# Reading a nanobody interface: edits from D101S to N52D

What does a binder see when it settles on this target? Mostly a strand near the start of the chain, with a helix on either side offering a mix of greasy, polar and charged side chains. The target is a predicted acetyltransferase from Bacillota, and the sequence shown may be only one domain of it. The binder is a nanobody, whose three variable loops (CDR1 to CDR3) do most of the touching. Both chains are numbered sequentially as shown.

Target sequence: MTEMSLVLPTIQHENFANDFKKEFFENGESVINGSALFDQMEYRAWLENTKKNSSPATVQPNWVVATTFFAVRKSDEKLIGMIDIRHSLDNQLLAEYGGHIGYSILPSERRKGYATQMLKLGLDYAKTLNLKKVMLGCKSNNIASQKTIVKCGGKLTEQKTYVDNTPVNIYWIEL

Starting nanobody: QVQLQESGGGLVQAGGSLRLSCAASGNSISNYAMGWYRQAPGKEREFVAAINPFGNTNYADSVKGRFTISRDNAKNTVYLQMNSLKPEDTAVYYCASINSDYWGQGTQVTVSS

Computed backbone of the complex, before any changes:
């Protein structure tokens, strides 16, 4: 039924992941939401970081346990998105702005319904973490992300300003 | 593509035990979160247990302490050990690849009082 799988990053993904990041940068996008800082790190260091942060036994100080997935299209195995699922909001920036789930779709693959499918799979995963509801934040001017969140059951609960004065909408989804 | 096949269901008396198996074919499941779900007649399918690729487990409150999920990546198989079974555990049990939306056909578990 779904056109994609959420998979854990591996060393074999390195070239595909670097091409994915490059497309964002060439599209003038310096931030890749839901990438667990892949927009700021070399792939192999990033891969080790995501492995450490995926378990309570190895998570770094001041980080929350999180699962970072690549979204891979089933038909051709293309890397079309990233989604990061934080297991708690025990971090001030996550509790105030970032929420449990952040995600991005590859610029050339947007407006094809992939964001909705990816978010639904991420919500199914979040249910298995015994979360009863999840928080998502998005920029107030990001209409596409707002529509995706609402389509997946998101309710706007707050509008606030990030530290750089960017307006942000806060949504909650009951699981 | 992953195909999932459950086995090990059956009829058991309350307080008894069963072990369900979920054999996967087509692809390795070592990098997927795997789960067990159940559906009783006239009810919605509900989450039972999950295991992630790193071995971390999560359980529904109704089964915590009684059920144990495990995996054997060499056999490409996921297990659900069900102890101290209650009549309320009666359901069809499904294995799933949570990240990829692949499902088995289900295996019936019936717990008699």
């Amino acid at each position: 039924m779904t056109e994609m799988s959420l998979v854990l990053p591996t060393i074999q993904h390195e070239n595909f992941a670097n091409d994915f990041k490059k497309e964002f940068f060439e599209n003038g996008e310096s931030v890749i939401n839901g990438s667990a800082l892949f927009d700021q790190m070399e792939y192999r260091a990033w891969l080790e970081n995501t492995k450490k942060n995926s378990s309570p036994a190895t998570v770094q100080p001041n980080w929350v346990v999180a699962t970072t997935f690549f979204a891979v299209r089933k038909s051709d195995e293309k890397l079309i998105g990233m989604i990061d699922i934080r297991h708690s909001l025990d971090n001030q920036l996550l509790a105030e702005y970032g929420g449990h789930i952040g995600y991005s779709i590859l610029p050339s693959e947007r407006r094809k319904g992939y964001a909705t499918q990816m978010l639904k799979l991420g919500l199914d995963y979040a249910k298995t973490l015994n979360l009863k509801k999840v928080m998502l934040g998005c920029k107030s001017n990001n209409i596409a992300s707002q529509k995706t969140i609402v389509k997946c059951g998101g309710k706007l609960t707050e509008q606030k300003t990030y530290v750089d004065n960017t307006p942000v909408n806060i949504y909650w989804i009951e699981l | 593509q992953v195909q999932l096949q459950e086995s090990g269901g059956g009829l058991v008396q309350a307080g008894g035990s069963l072990r369900l198996s979920c054999a996967a074919s087509g692809n390795s499941i070592s990098n997927y979160a795997m789960g067990w779900y159940r559906q009783a007649p006239g009810k919605e399918r509900e989450f039972v247990a999950a295991i992630n690729p790193f071995g971390n487990t999560n359980y529904a409150d109704s089964v915590k302490g009684r059920f144990t999920i495990s995996r054997d990546n060499a056999k490409n198989t996921v297990y659900l050990q069900m102890n101290s079974l209650k009549p309320e555990d009666t359901a069809v049990y499904y294995c799933a690849s949570i990240n990829s939306d692949y499902w088995g056909q289900g295996t019936q578990v019936t717990v008699s009082s």

How does the starting nanobody sit there? Its CDR3 does much of the work: N99 pairs with target L6, S100 meets S5 and K74, I98 lies against D124, D101 against T2, and Y102 against K74. CDR1 adds A33 on Y125, and CDR2 adds A50 on T128 and F54 on S54. Every structure here, and every gain, loss or tie, is a computer's estimate and not a laboratory measurement. The starting design is the first running best, and each candidate is compared with the running best of its moment.

## D101S

What if D101, the CDR3 aspartate that rests against target T2, becomes serine? The candidate scores below the running best and is set aside. The model can't place S101 with confidence, so its contacts can't be read. Serine is smaller and uncharged, and that loss of reach and charge may be the reason.

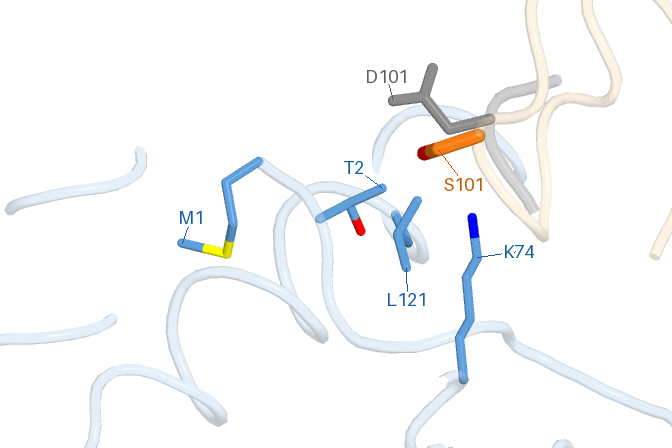
Close-up of D101S, with the old side chain in gray, the new one in orange, and target residues M1, T2, K74 and L121 in blue. Each close-up shows one of several predicted models, with close polar atoms joined by dashes; the text goes by what most predictions agree on, which may be fewer bonds.

## N56Q + N99R + Y102L

Can three positions change together? N56 in CDR2 has no steady contact. N99 hydrogen-bonds to L6 through both backbone and side chain and packs on F69, while Y102 lies against K74. The combination is computed to be unfavorable, and the running best stays. No reliable pose emerges, and the three edits can't be told apart here, though R99 does bring bulk and charge to a spot beside nonpolar F69.

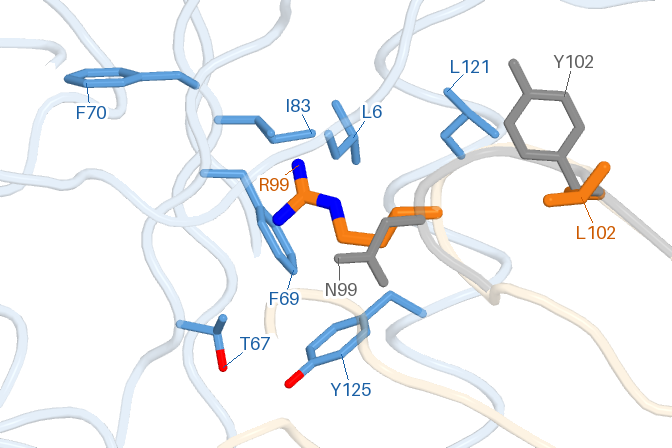
Close-up of N99R and Y102L, laid onto the earlier design's pose, with target residues L6, T67, F69, F70, I83, L121 and Y125.

## N52D

What does a negative charge do in CDR2, where N52 only grazes target Y125? This candidate ranks lower than the running best and isn't carried forward. D52 has no trustworthy placement, and so slight a starting contact doesn't explain the drop.

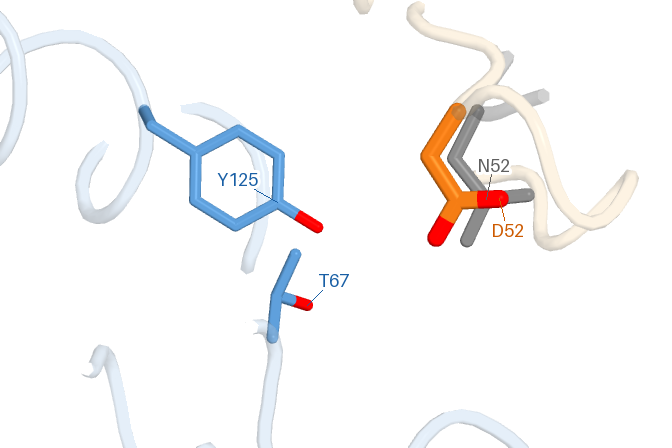
Close-up of N52D, with target residues T67 and Y125.

## A33V

A33 in CDR1 packs on Y125. Would a slightly larger nonpolar side chain do more? The candidate scores level with the running best, which therefore stays as it is. V33 keeps Y125 and adds F69, so the extra contact brings no computed gain in this setting.

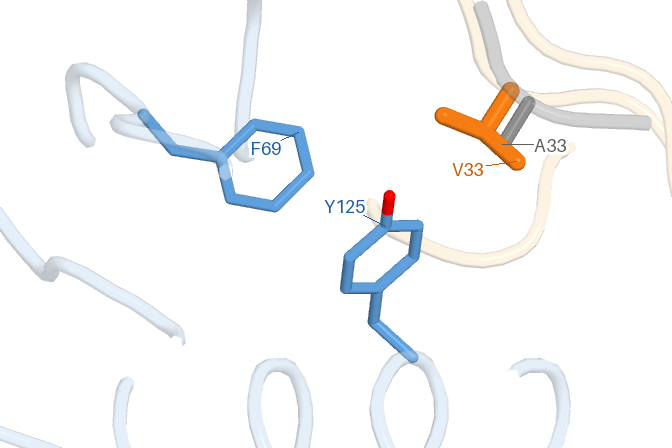
Close-up of A33V, with target residues F69 and Y125.

## A50G + F54E + I98L

Now take three nonpolar residues: A50 on T128, F54 on S54, and I98 on D124. What if they become glycine, glutamate and leucine? Together they rank lower, and the running best is unchanged. The pose is too uncertain to interpret. Losing nonpolar surface at 50 and 54 could contribute, but no single edit can be blamed.

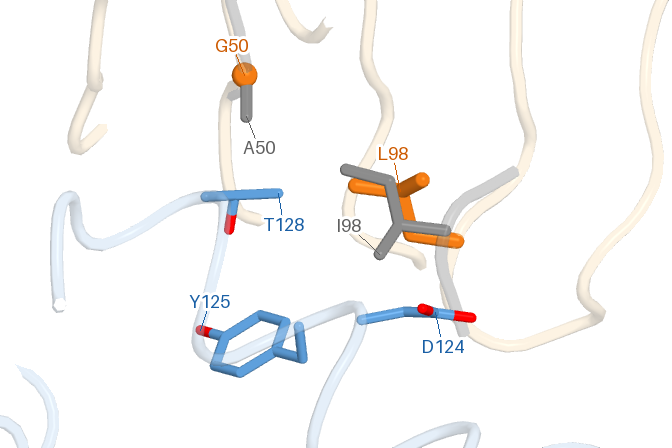
Close-up of I98L and A50G, laid onto the earlier design's pose, with target residues D124, Y125 and T128.

## A33L

If valine at 33 is tolerated, is leucine, one carbon longer, tolerated too? A33 still starts out packed on Y125. The answer is unfavorable by computation, and the edit is dropped. L33 can't be confidently positioned. Since V33 breaks even, the likely problem is size rather than greasiness.

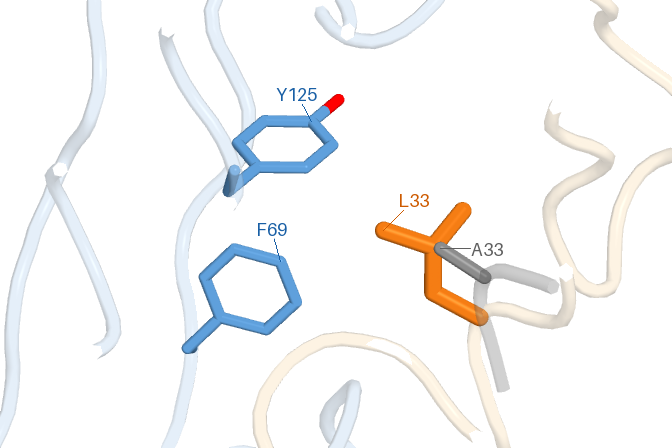
Close-up of A33L, with target residues F69 and Y125.

## N99D

N99 is the residue that pairs with L6 and packs on F69. Aspartate has almost the same size, so does it matter that it carries a charge? The candidate scores below the running best, which holds its place. The modelled position of D99 is unreliable, but with size nearly constant, the added negative charge is the natural suspect.

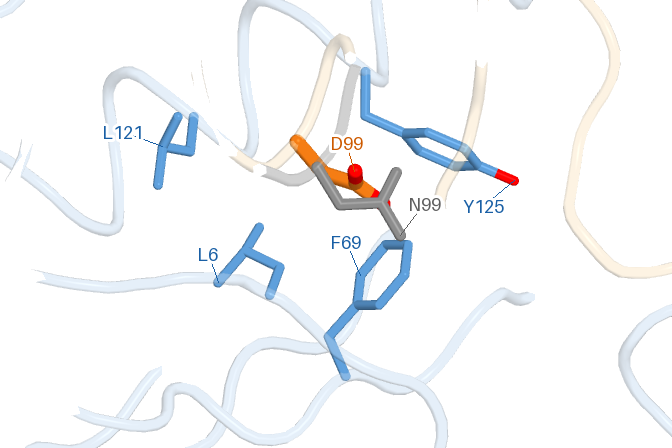
Close-up of N99D, with target residues L6, F69, L121 and Y125.

## N99R

And the opposite charge, tested alone at the same position, against the same L6 and F69 contacts? N99R also ranks lower and is left behind. So this edit is enough by itself to hurt the prediction, whatever Q56 and L102 did in the earlier combination. R99 finds no dependable pose; charge of either sign seems unwelcome here, and arginine adds bulk as well.

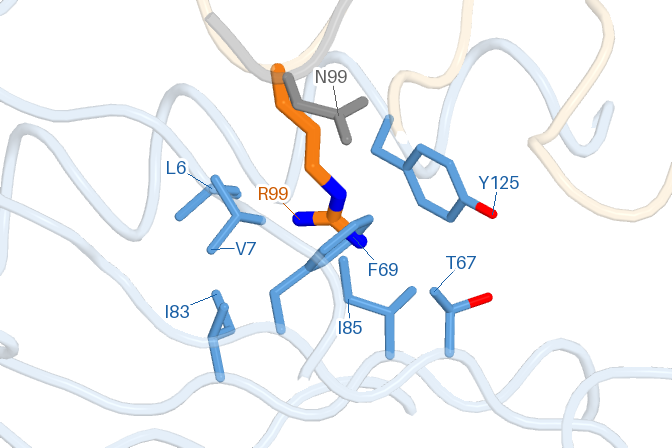
Close-up of N99R, laid onto the earlier design's pose, with target residues L6, V7, T67, F69, I83, I85 and Y125.

## S100H

S100 hydrogen-bonds to S5, packs on it, and uses its backbone to hydrogen-bond to K74. Could histidine, also polar, take over? It is computed to be unfavorable, and the running best remains. H100 isn't placed with confidence; its ring is much larger than serine's side chain, which may be more than this spot accepts.

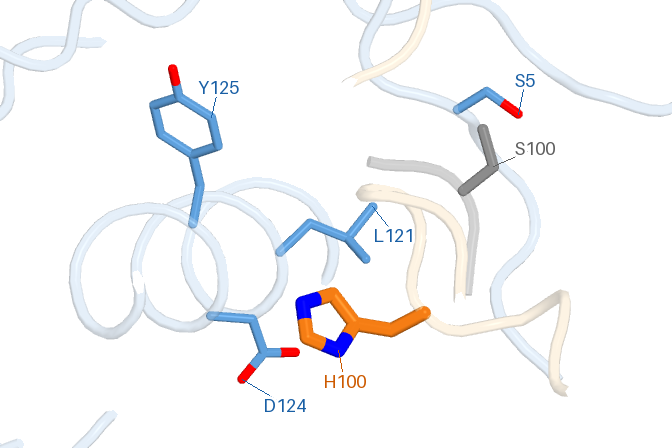
Close-up of S100H, laid onto the earlier design's pose, with target residues S5, L121, D124 and Y125.

## I98D

I98 packs on the target's D124. What happens when an aspartate faces an aspartate? The candidate ranks lower and goes no further. D98 has no clear pose, but two negative charges near each other should repel, and isoleucine's nonpolar surface is gone.

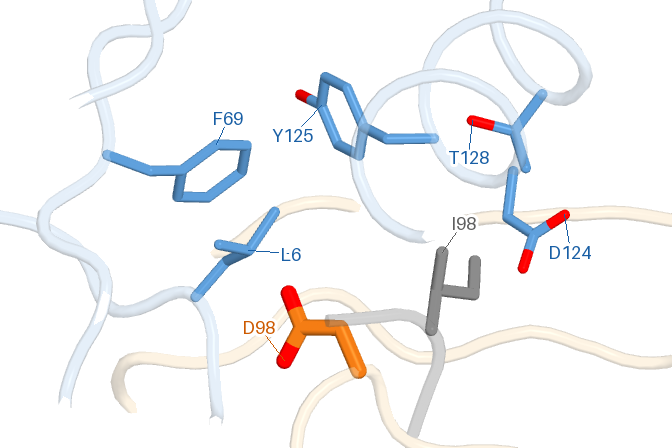
Close-up of I98D, laid onto the earlier design's pose, with target residues L6, F69, D124, Y125 and T128.

## P53A + Y59L + N99G

P53 and Y59 in CDR2 have no steady contact, while N99 has its bonds to L6 and its packing on F69. What if 53 becomes alanine, 59 leucine, and 99 loses its side chain altogether? This candidate scores far above the running best and replaces it.

The whole pose shifts. G99 keeps the backbone pairing with L6, A53 packs on L8, and the backbone of L59 hydrogen-bonds to N130. Elsewhere, N31 pairs with L8 backbone to backbone, F54 reaches K51, and the N56 side chain bonds to the backbone of S54. The new contacts fit the large gain, but the three edits share the credit.

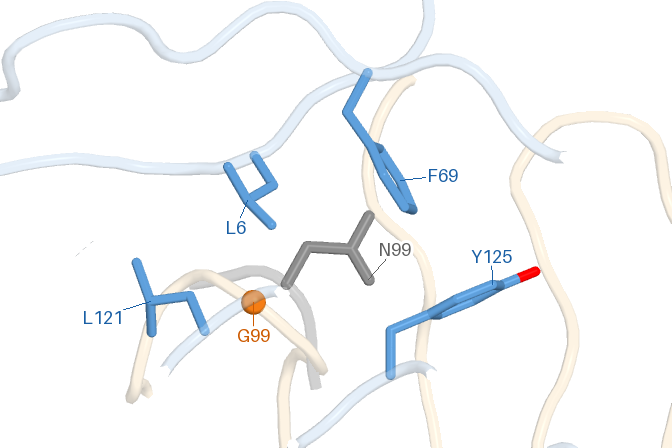
Close-up of N99G, with target residues L6, F69, L121 and Y125.

## A33V on the shifted pose

A33 still packs on Y125, but the surroundings have moved. Does valine now earn its place? Yes: it ranks higher, and V33 joins the running best. It touches L8, F69 and Y125, and N31 now packs on T10. A50 gives up T128 and N56 its bond to the backbone of S54, so the gain isn't free; the wider nonpolar contact around V33 probably outweighs the losses.

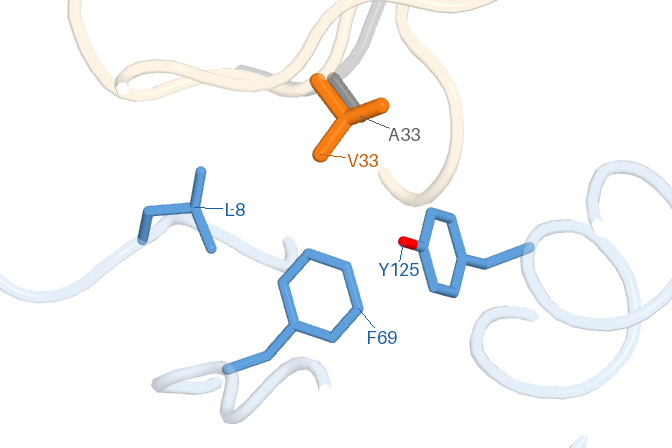
Close-up of A33V, with target residues L8, F69 and Y125.

## Y32F + V33D + N56A

Y32 packs on V7, V33 on L8, F69 and Y125, and N56 now hydrogen-bonds to S54 and S55 and packs on S55. What if they become phenylalanine, aspartate and alanine? The candidate scores far below the running best, which stands. No confident pose is left to inspect. A charge among nonpolar neighbors at 33 and a lost polar group at 56 are both plausible causes, but they can't be separated.

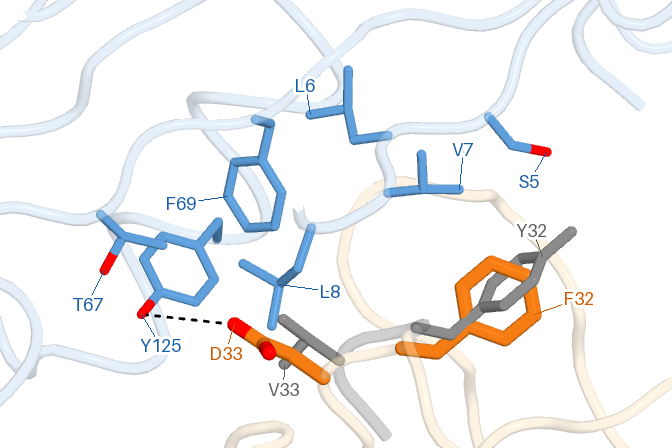
Close-up of V33D and Y32F, with target residues S5, L6, V7, L8, T67, F69 and Y125.

## D101S on the shifted pose

Does the new pose forgive serine at 101, where D101 still packs on T2? It doesn't: the edit is again computed to be unfavorable and is not kept. S101 now makes only faint contact with K74 and L121, and a new bond from the S100 side chain to the backbone of L6 doesn't compensate. As before, the shorter, uncharged side chain is the likely weakness.

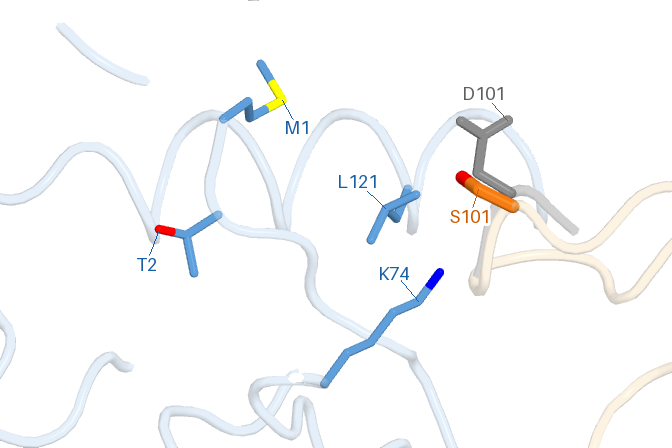
Close-up of D101S, with target residues M1, T2, K74 and L121.

## N58G

The side chain of N58 in CDR2 hydrogen-bonds to the backbone of T128. What if it is removed? The candidate ranks far lower, and N58 stays. G58 has no steady contact, and the missing hydrogen bond is the simplest explanation.

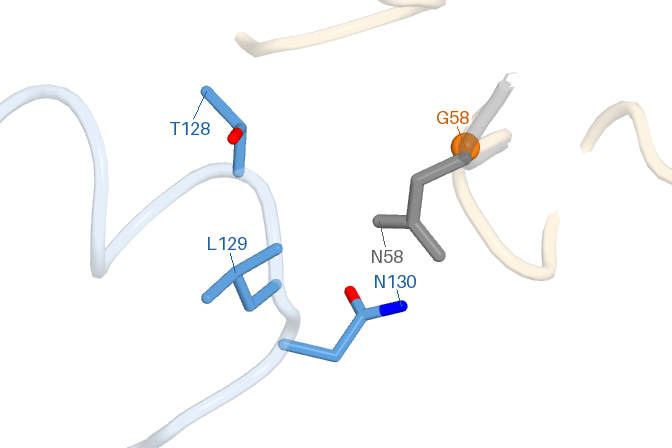
Close-up of N58G, with target residues T128, L129 and N130.

## Y102F

Y102 packs on K74. Does it need its hydroxyl, the only group phenylalanine lacks? Apparently so: the candidate scores far below the running best and is discarded. Yet F102 still packs on K74, and S100 even gains a bond to the backbone of L6. The listed contacts don't explain the fall, though the lost polar group may matter.

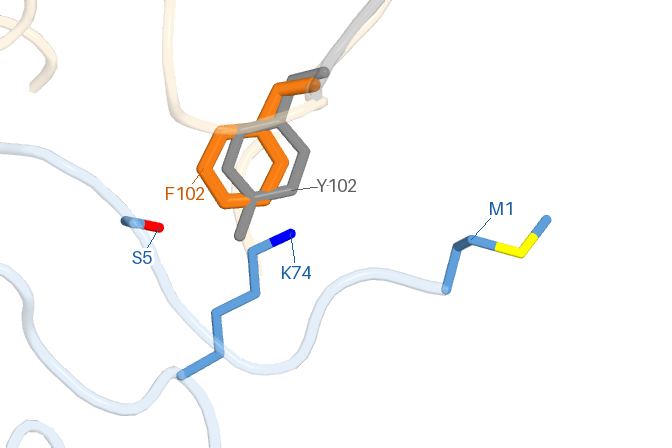
Close-up of Y102F, with target residues M1, S5 and K74.

## N52D on the shifted pose

N52 now packs on L8 instead of grazing Y125. Is aspartate any better here than it was at the start? It is computed to be strongly favorable, scoring far above the running best and taking its place. D52 still packs on L8, and N56 regains its bond to the backbone of S54. That one bond seems too little to account for so large a change, so the cause stays open.

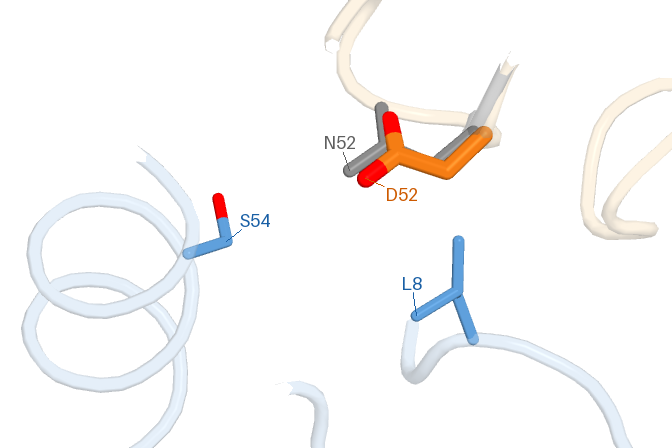
Close-up of N52D, with target residues L8 and S54.

## The final design

Which design leads overall? The last one, carrying A33V, N52D, P53A, Y59L and N99G, ranks far higher than the start, with a confidently predicted interface.

Final nanobody: QVQLQESGGGLVQAGGSLRLSCAASGNSISNYVMGWYRQAPGKEREFVAAIDAFGNTNLADSVKGRFTISRDNAKNTVYLQMNSLKPEDTAVYYCASIGSDYWGQGTQVTVSS

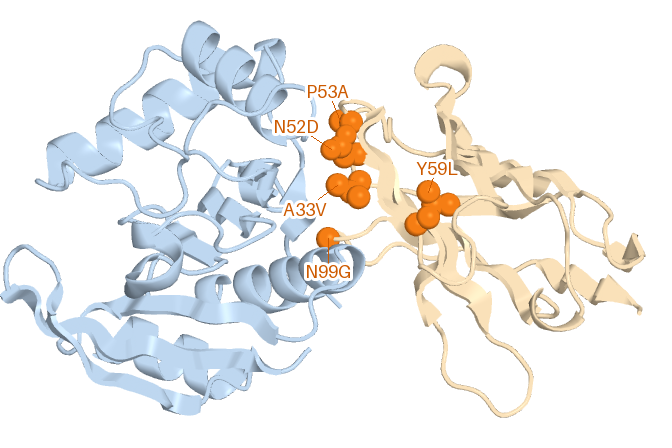
The whole final complex, with the target in pale blue, the binder in pale orange, and the side chains that differ from the start as orange spheres.

## What this target wants from a binder

What do the predictions favor? At 33, a nonpolar side chain of modest size: valine helps once the pose has shifted, leucine is too much, and aspartate appears only in a failed combination. At 99, no charge; glycine keeps the backbone pairing with L6, though its benefit was never isolated. At 98, isoleucine over aspartate, facing D124 and Y125. At 100, small serine over histidine, beside S5 and K74.

The polar positions count as well. Asparagine at 58 holds the backbone of T128, aspartate at 101 beats serine in both poses, and tyrosine at 102 beats phenylalanine. N56 bonds to S54, but its replacements were tested only in company. So was F54E, so F54's packing on L8, K51 and S54 is a reason for caution, not proof.

And position 52? Aspartate loses in one pose and wins in the other. An edit's predicted value belongs to its surroundings, so a rejected one can deserve a second look after the pose moves.